# Mutating a minibinder against gamma-glutamylcyclotransferase

The surface this binder covers on gamma-glutamylcyclotransferase from Alicyclobacillus sp. SO9 is mostly loops, with short stretches of helix and strand. It mixes aromatic rings, exposed backbone and charged side chains, which the 76-residue minibinder meets with its first and third helices.

Target: MWVFVYGTLRSGESNHHVIQEDIVELEPGKVAGVLHDAGHFPYLVTSDSGCGYVTGDWVRIENDTALVKLDSLEGFKEAGYEFNHYDRVVLKDVESGRTGWGYIAGPRIRTAIYPAISSGDWKLLARKFENMNQICWR

Starting binder: MSAEQRRNFRHQLAAMAESYMQDLKESRGAISEEQYRRFAADFKRRLAAADPNDLDGIERLIEETFDALDELVASN

This is the structural model for those sequences.
Amino acid sequence: MWVFVYGTLRSGESNHHVIQEDIVELEPGKVAGVLHDAGHFPYLVTSDSGCGYVTGDWVRIENDTALVKLDSLEGFKEAGYEFNHYDRVVLKDVESGRTGWGYIAGPRIRTAIYPAISSGDWKLLARKFENMNQICWR
Amino acid sequence: MSAEQRRNFRHQLAAMAESYMQDLKESRGAISEEQYRRFAADFKRRLAAADPNDLDGIERLIEETFDALDELVASN
């Protein structure tokens, strides 16, 4: 199965290690949407109206235990749960047409309070210009 | 689900609740700074006291917290 990762799970990012041993293939990807900067992690909001594009990686995993790890890391319980932190949905790559899972902002997250990342790329974000030792939310 | 997975899930639900409290304070002024501080402190205390292996209990805490905040906003 394919999973689109665009934030802390990308190669070289803080949570990549959670699934690193489960990844059998990794390819660059792009989906339609807007990426919002919540400080230590981003929210993806999907759009089919050309509001922007989000850069990430498609990772291929072959086992359901890896998906359970991702669900727990993203705070996803089940489809339709109002209090999912992220919803797991089907995404489609705008260039390759690849489909797979992705984690978007959950139903109660109002992403408008967070700055949009104009590049659509978490790795290019200005957090490299801000305090890199900033305390994580916990 | 492993103990680590339960801790991750709990952490994510907590982050979601704190995002909502921040939205209510910052974006609409729907709650005061003092109301925000009291709700955030109470939520953190209740979360810390909760059994981390009782996911149903953590889910109930989140749902109750959102309901209480929604009621507070409606009463202001």

Every structure here is predicted, and every binding outcome is inferred from those models, with nothing measured. Each round mutates the reference, the best binder so far.

## Round 1

Q: Binder M16 lies against target F83, H85 and I109, and binder S27 against target I113. Is M16E/S27W predicted to be enhancing, neutral or detrimental?

A: Strongly detrimental. No reliable complex emerges. A charge among largely nonpolar neighbours may be costly, though the bulky tryptophan could also be responsible.

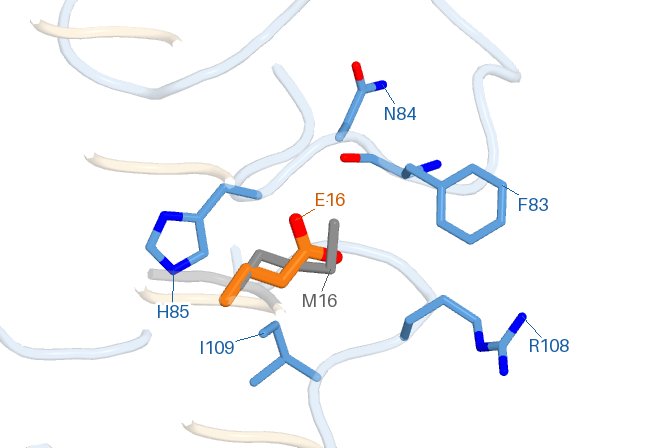
M16E laid onto the earlier design's pose near target F83, H85 and I109, with the old side chain gray, the new one orange and target residues blue. These views use one predicted model apiece and draw its polar contacts as dashes; only those that persist from model to model count as bonds in the text.

## Round 2

Q: In helix 1, F9 contacts target S72, G75, F76 and K77, while Q12 hydrogen-bonds to target H85 and the L73 backbone. Does F9W/Q12N favour or disfavour predicted binding?

A: It favours binding and becomes the reference. W9 rests on target K77. N12 still bonds to H85 and L73 and adds the S72 backbone, while binder N8 also bonds to S72. The shorter amide may fit this polar patch better, but neither mutation is tested alone.

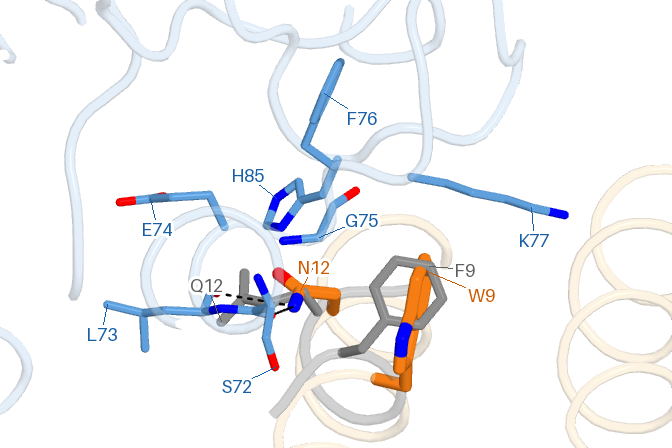
Q12N and F9W beside target S72, L73, K77 and H85.

## Round 3

Q: In helix 3, E63 touches target F83, and F66 touches target F83 and R108. In which direction does E63R/F66L push modelled binding?

A: Downward. R63 forms a salt bridge with target E82, but L66 no longer reaches R108. Aromatic rings stack well against arginine, so that loss may outweigh the new charge pair.

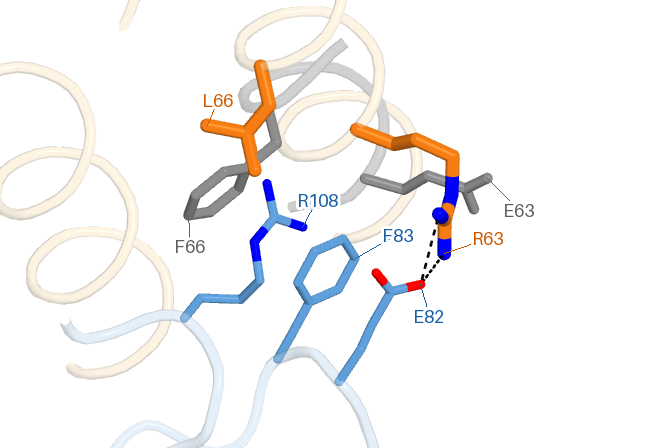
F66L and E63R with target E82, F83 and R108.

## Round 4

Q: Binder N8 hydrogen-bonds to target S72 and touches L73, while binder H11 meets target R138. Would you expect N8Y/H11I to loosen the hold?

A: No, the predicted hold is about the same, and the reference stays. Y8 covers S72 and L73 without the hydrogen bond, and I11 only grazes target W137. Added packing may offset what is lost.

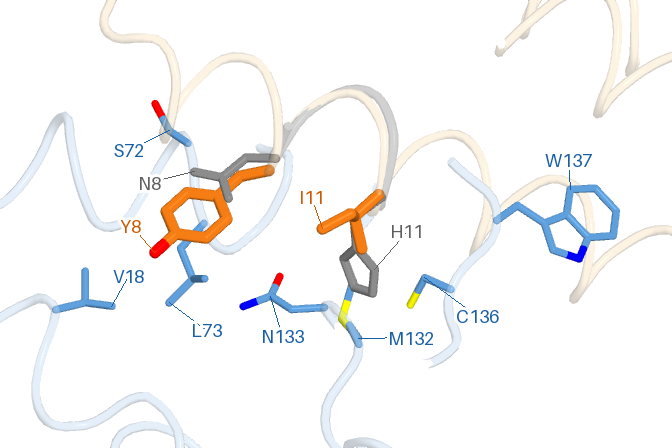
N8Y and H11I near target S72, L73 and W137.

## Round 5

Q: A15 in helix 1 hardly reaches target F41 and H85, and binder E63 sits on target F83. Does A15L/E63A weaken predicted binding?

A: No, it strengthens it, and both mutations are kept. L15 settles against F41 and H85, while A63 still meets F83. Leucine plausibly fills a gap, and alanine removes a charge beside a nonpolar ring, but their shares cannot be separated.

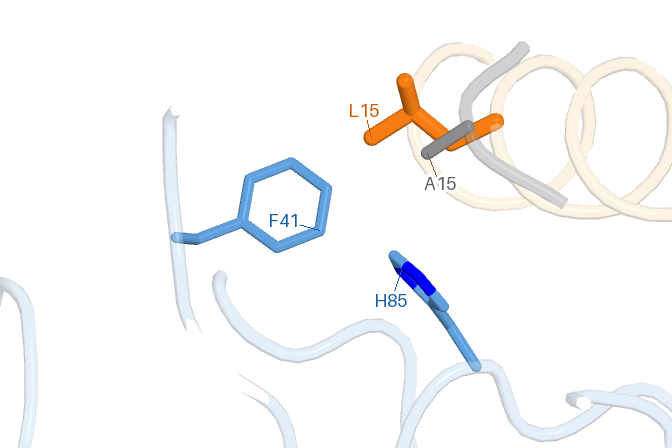
A15L with target F41 and H85.

## Round 6

Q: Binder N12 bonds to target H85 and the L73 backbone, and binder S27 skims target R110 and I113. Which way does computed affinity move with N12S/S27L?

A: Sharply downward. The binder shifts, S12 loses the hydrogen bonds, and L27 scarcely reaches I113. Binder L15 also leaves F41 and H85. Serine may be too short to anchor the helix here.

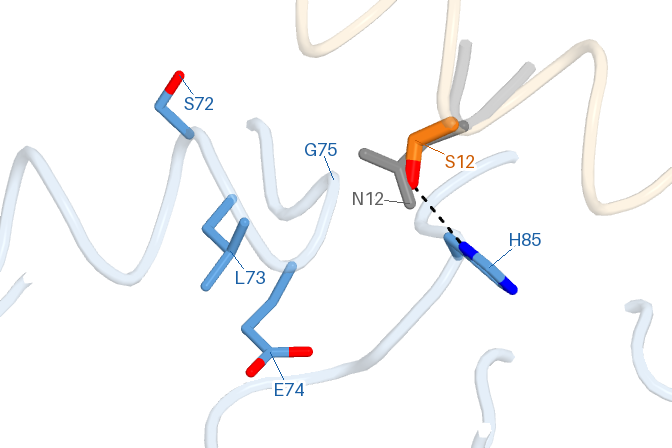
N12S near target L73, G75 and H85.

## Round 7

Q: Besides its hydrogen bonds, binder N12 rests on target G75, and binder M16 contacts target F83, N84 and H85. How would you classify the predicted effect of N12S/M16R?

A: Strongly detrimental. The pose shifts again. S12 keeps the bond to L73 but loses H85, and R16 bonds to the N84 backbone. The missing link to H85, a partly buried charge, or both may be responsible.

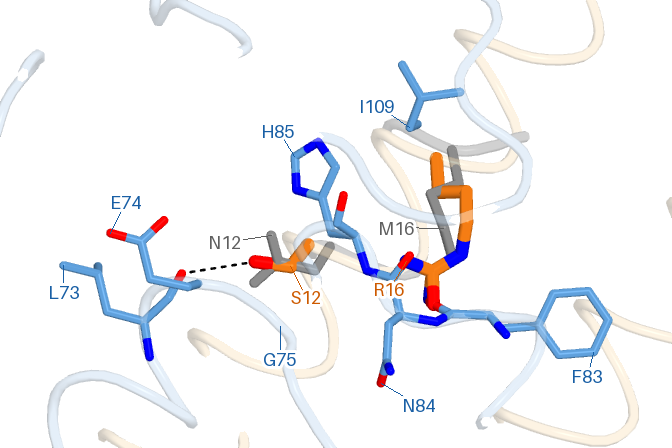
N12S and M16R with target L73, F83, N84 and H85.

## Round 8

Q: In the current reference, W9 only brushes target Y81, while N12 links target L73 and H85. Does W9V/N12S favour binding in the model?

A: It heavily disfavours it, leaving no trustworthy pose. The repeated losses with N12S suggest that asparagine matters, although serine always comes with another mutation. Here valine also removes much of the bulk at position 9.

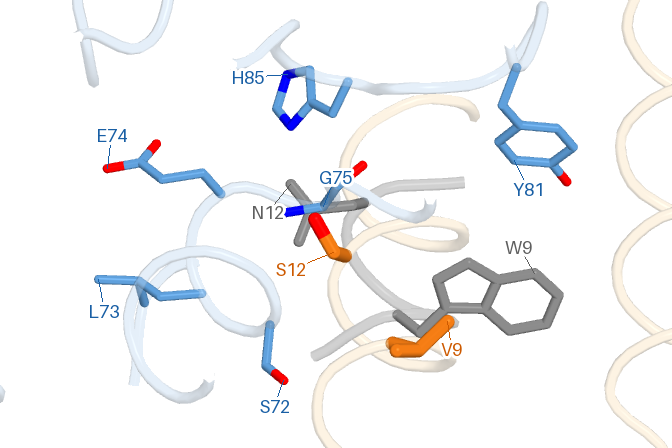
N12S and W9V near target L73, Y81 and H85.

## Round 9

Q: Binder N8 bonds to target S72, and binder A63 contacts target F83. Where does N8G/A63L push predicted binding?

A: Far downward. G8 all but loses S72, while L63 stays on F83. Since Y8 was tolerated without the hydrogen bond, lost packing or glycine's tendency to destabilise helices is a likelier cause. Crowding by leucine is also possible.

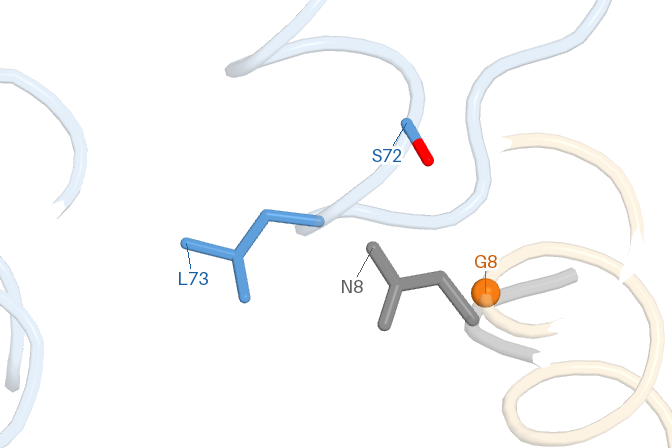
N8G beside target S72 and L73.

## Round 10

Q: Binder L15 lies on target F41 and H85. E59, in helix 3, forms a salt bridge with target K77 and a hydrogen bond with Y81. Would you expect L15Q/E59W to loosen the hold?

A: Yes, the predicted hold loosens greatly, and the binder cannot be placed with confidence. Glutamine makes a nonpolar contact polar, and tryptophan cannot form the salt bridge. Either could explain it.

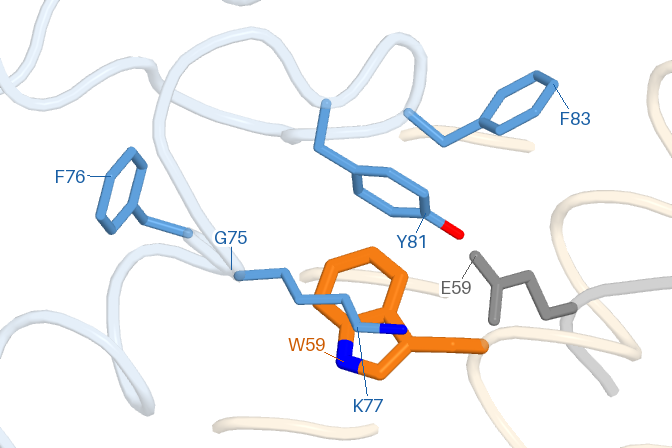
E59W with target K77, Y81 and F83.

## Round 11

Q: Binder N8 engages target S72, and binder E59 engages target K77 and Y81. Does N8R/E59T weaken modelled binding?

A: Yes, severely, and no dependable pose results. Threonine lacks glutamate's charge and reach, while arginine may fit poorly beside S72.

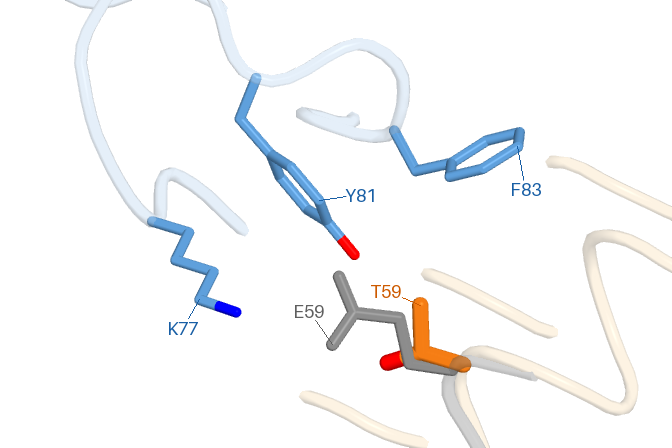
E59T laid onto the earlier design's pose near target K77, Y81 and F83.

## Round 12

Q: Q22, in helix 1, makes only a glancing contact with target Y114. Which way does predicted affinity move with Q22R?

A: Steeply downward. R22 gains packing against Y114, so the contacts do not explain the drop.

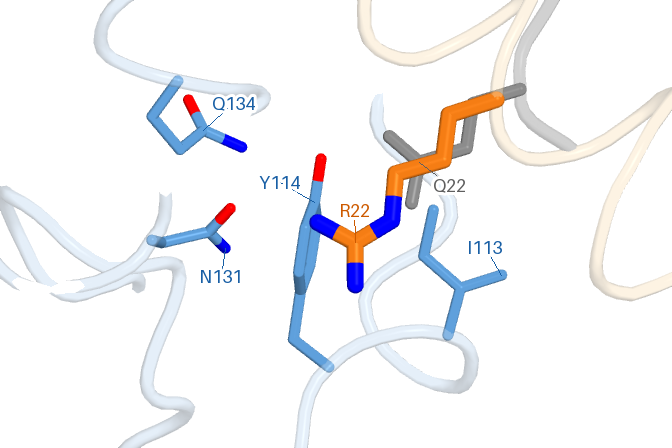
Q22R near target I113 and Y114.

## Round 13

Q: Binder Q5 skims target V68 and S72, while binder E59 bonds to target K77 and Y81. Is the computed effect of Q5G/E59D enhancing, neutral or detrimental?

A: Highly detrimental. G5 still brushes S72, and D59 keeps the salt bridge and hydrogen bond but loses packing on Y81. Glutamate's length may matter as well as its charge, or these less helix-friendly residues may unsettle the binder.

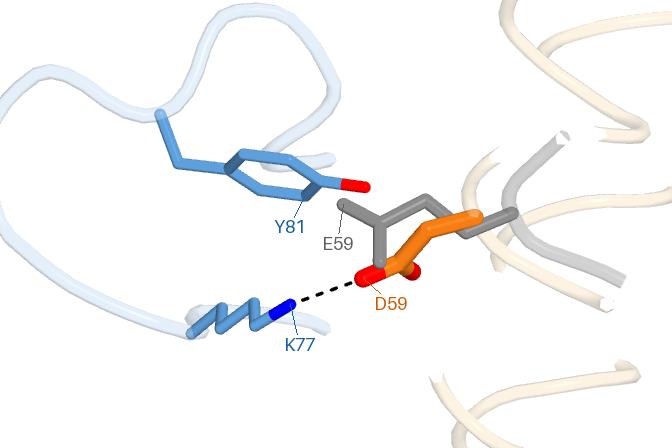
E59D with target K77 and Y81.

## Round 14

Q: Binder M16 rests on target F83, N84 and H85, and R28, in a binder loop, grazes target R110. Does M16Q/R28Q favour or disfavour predicted binding?

A: It strongly disfavours it. Q16 touches F83, H85 and I109 and bonds to the F83 backbone, while Q28 has no lasting contact. As with R16, a new hydrogen bond may not repay the burial of a polar group, though losing R28 could contribute.

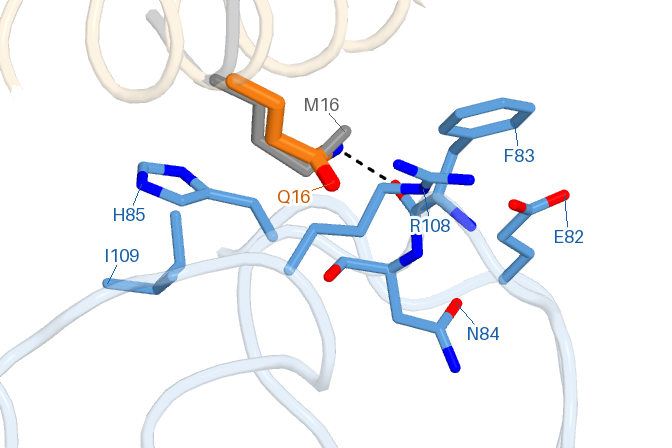
M16Q near target F83, H85 and I109.

## Round 15

Q: D23, in helix 1, touches target I113 and forms a salt bridge with target R110. In which direction does D23A push modelled binding?

A: Upward, making this the new reference. A23 nestles against I113 and Y114. Elsewhere, binder W9 and L13 gain contact with target F83 as binder M16 and F66 lose it. A small, nonpolar, helix-favouring residue seems to be worth more here than the salt bridge.

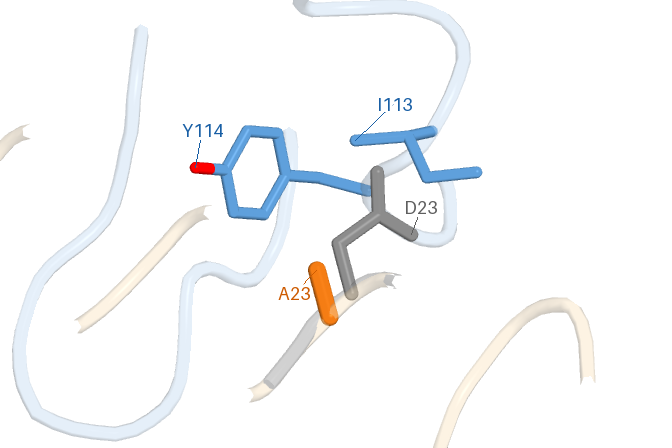
D23A with target I113 and Y114, the old binder laid onto the new pose.

## Round 16

Q: Binder M16 now lies against target H85 and I109. Would you expect M16F to loosen the hold?

A: Yes, the predicted hold loosens. F16 keeps those neighbours and adds target R108, but binder S19 loses packing on target Y114, and binder F66 on target R110. A rigid ring may fit less easily than flexible methionine.

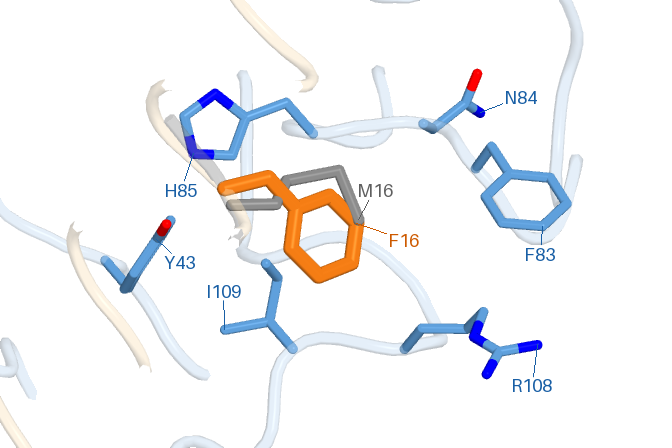
M16F near target H85, R108 and I109.

## The resulting design

The best binder comes from round 15 and carries F9W/Q12N/A15L/D23A/E63A. It is predicted to bind far better than the starting design, with a confidently modelled interface.

Final binder: MSAEQRRNWRHNLALMAESYMQALKESRGAISEEQYRRFAADFKRRLAAADPNDLDGIERLIAETFDALDELVASN

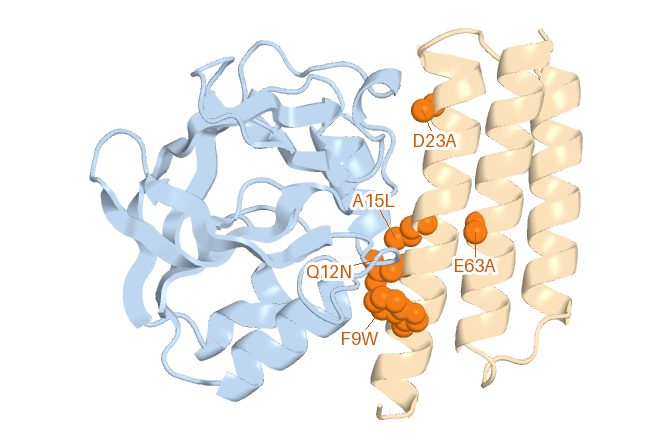
The whole final complex, with the target pale blue, the binder pale orange and side chains that differ from the start as orange spheres.

## What this target wants

Along helix 1, the predictions favour a large aromatic at 9 against target G75, F76, K77, Y81 and F83, and asparagine at 12 bonding to target H85 and the L73 backbone. They favour leucine at 15 on target F41 and H85, flexible methionine at 16 near H85 and I109, and alanine at 23 against target I113 and Y114.

In helix 3, they favour glutamate at 59 reaching target Y81, alanine at 63 beside target F83, and phenylalanine at 66 against target R108 and R110.

The predictions argue against serine at 12, polar, charged or aromatic replacements at 16, arginine at 22, glycine in helix 1, and replacing E59. Only D23A, M16F and Q22R are tested alone, so the other preferences are less certain. An added salt bridge or hydrogen bond is no guarantee of better predicted binding on this surface.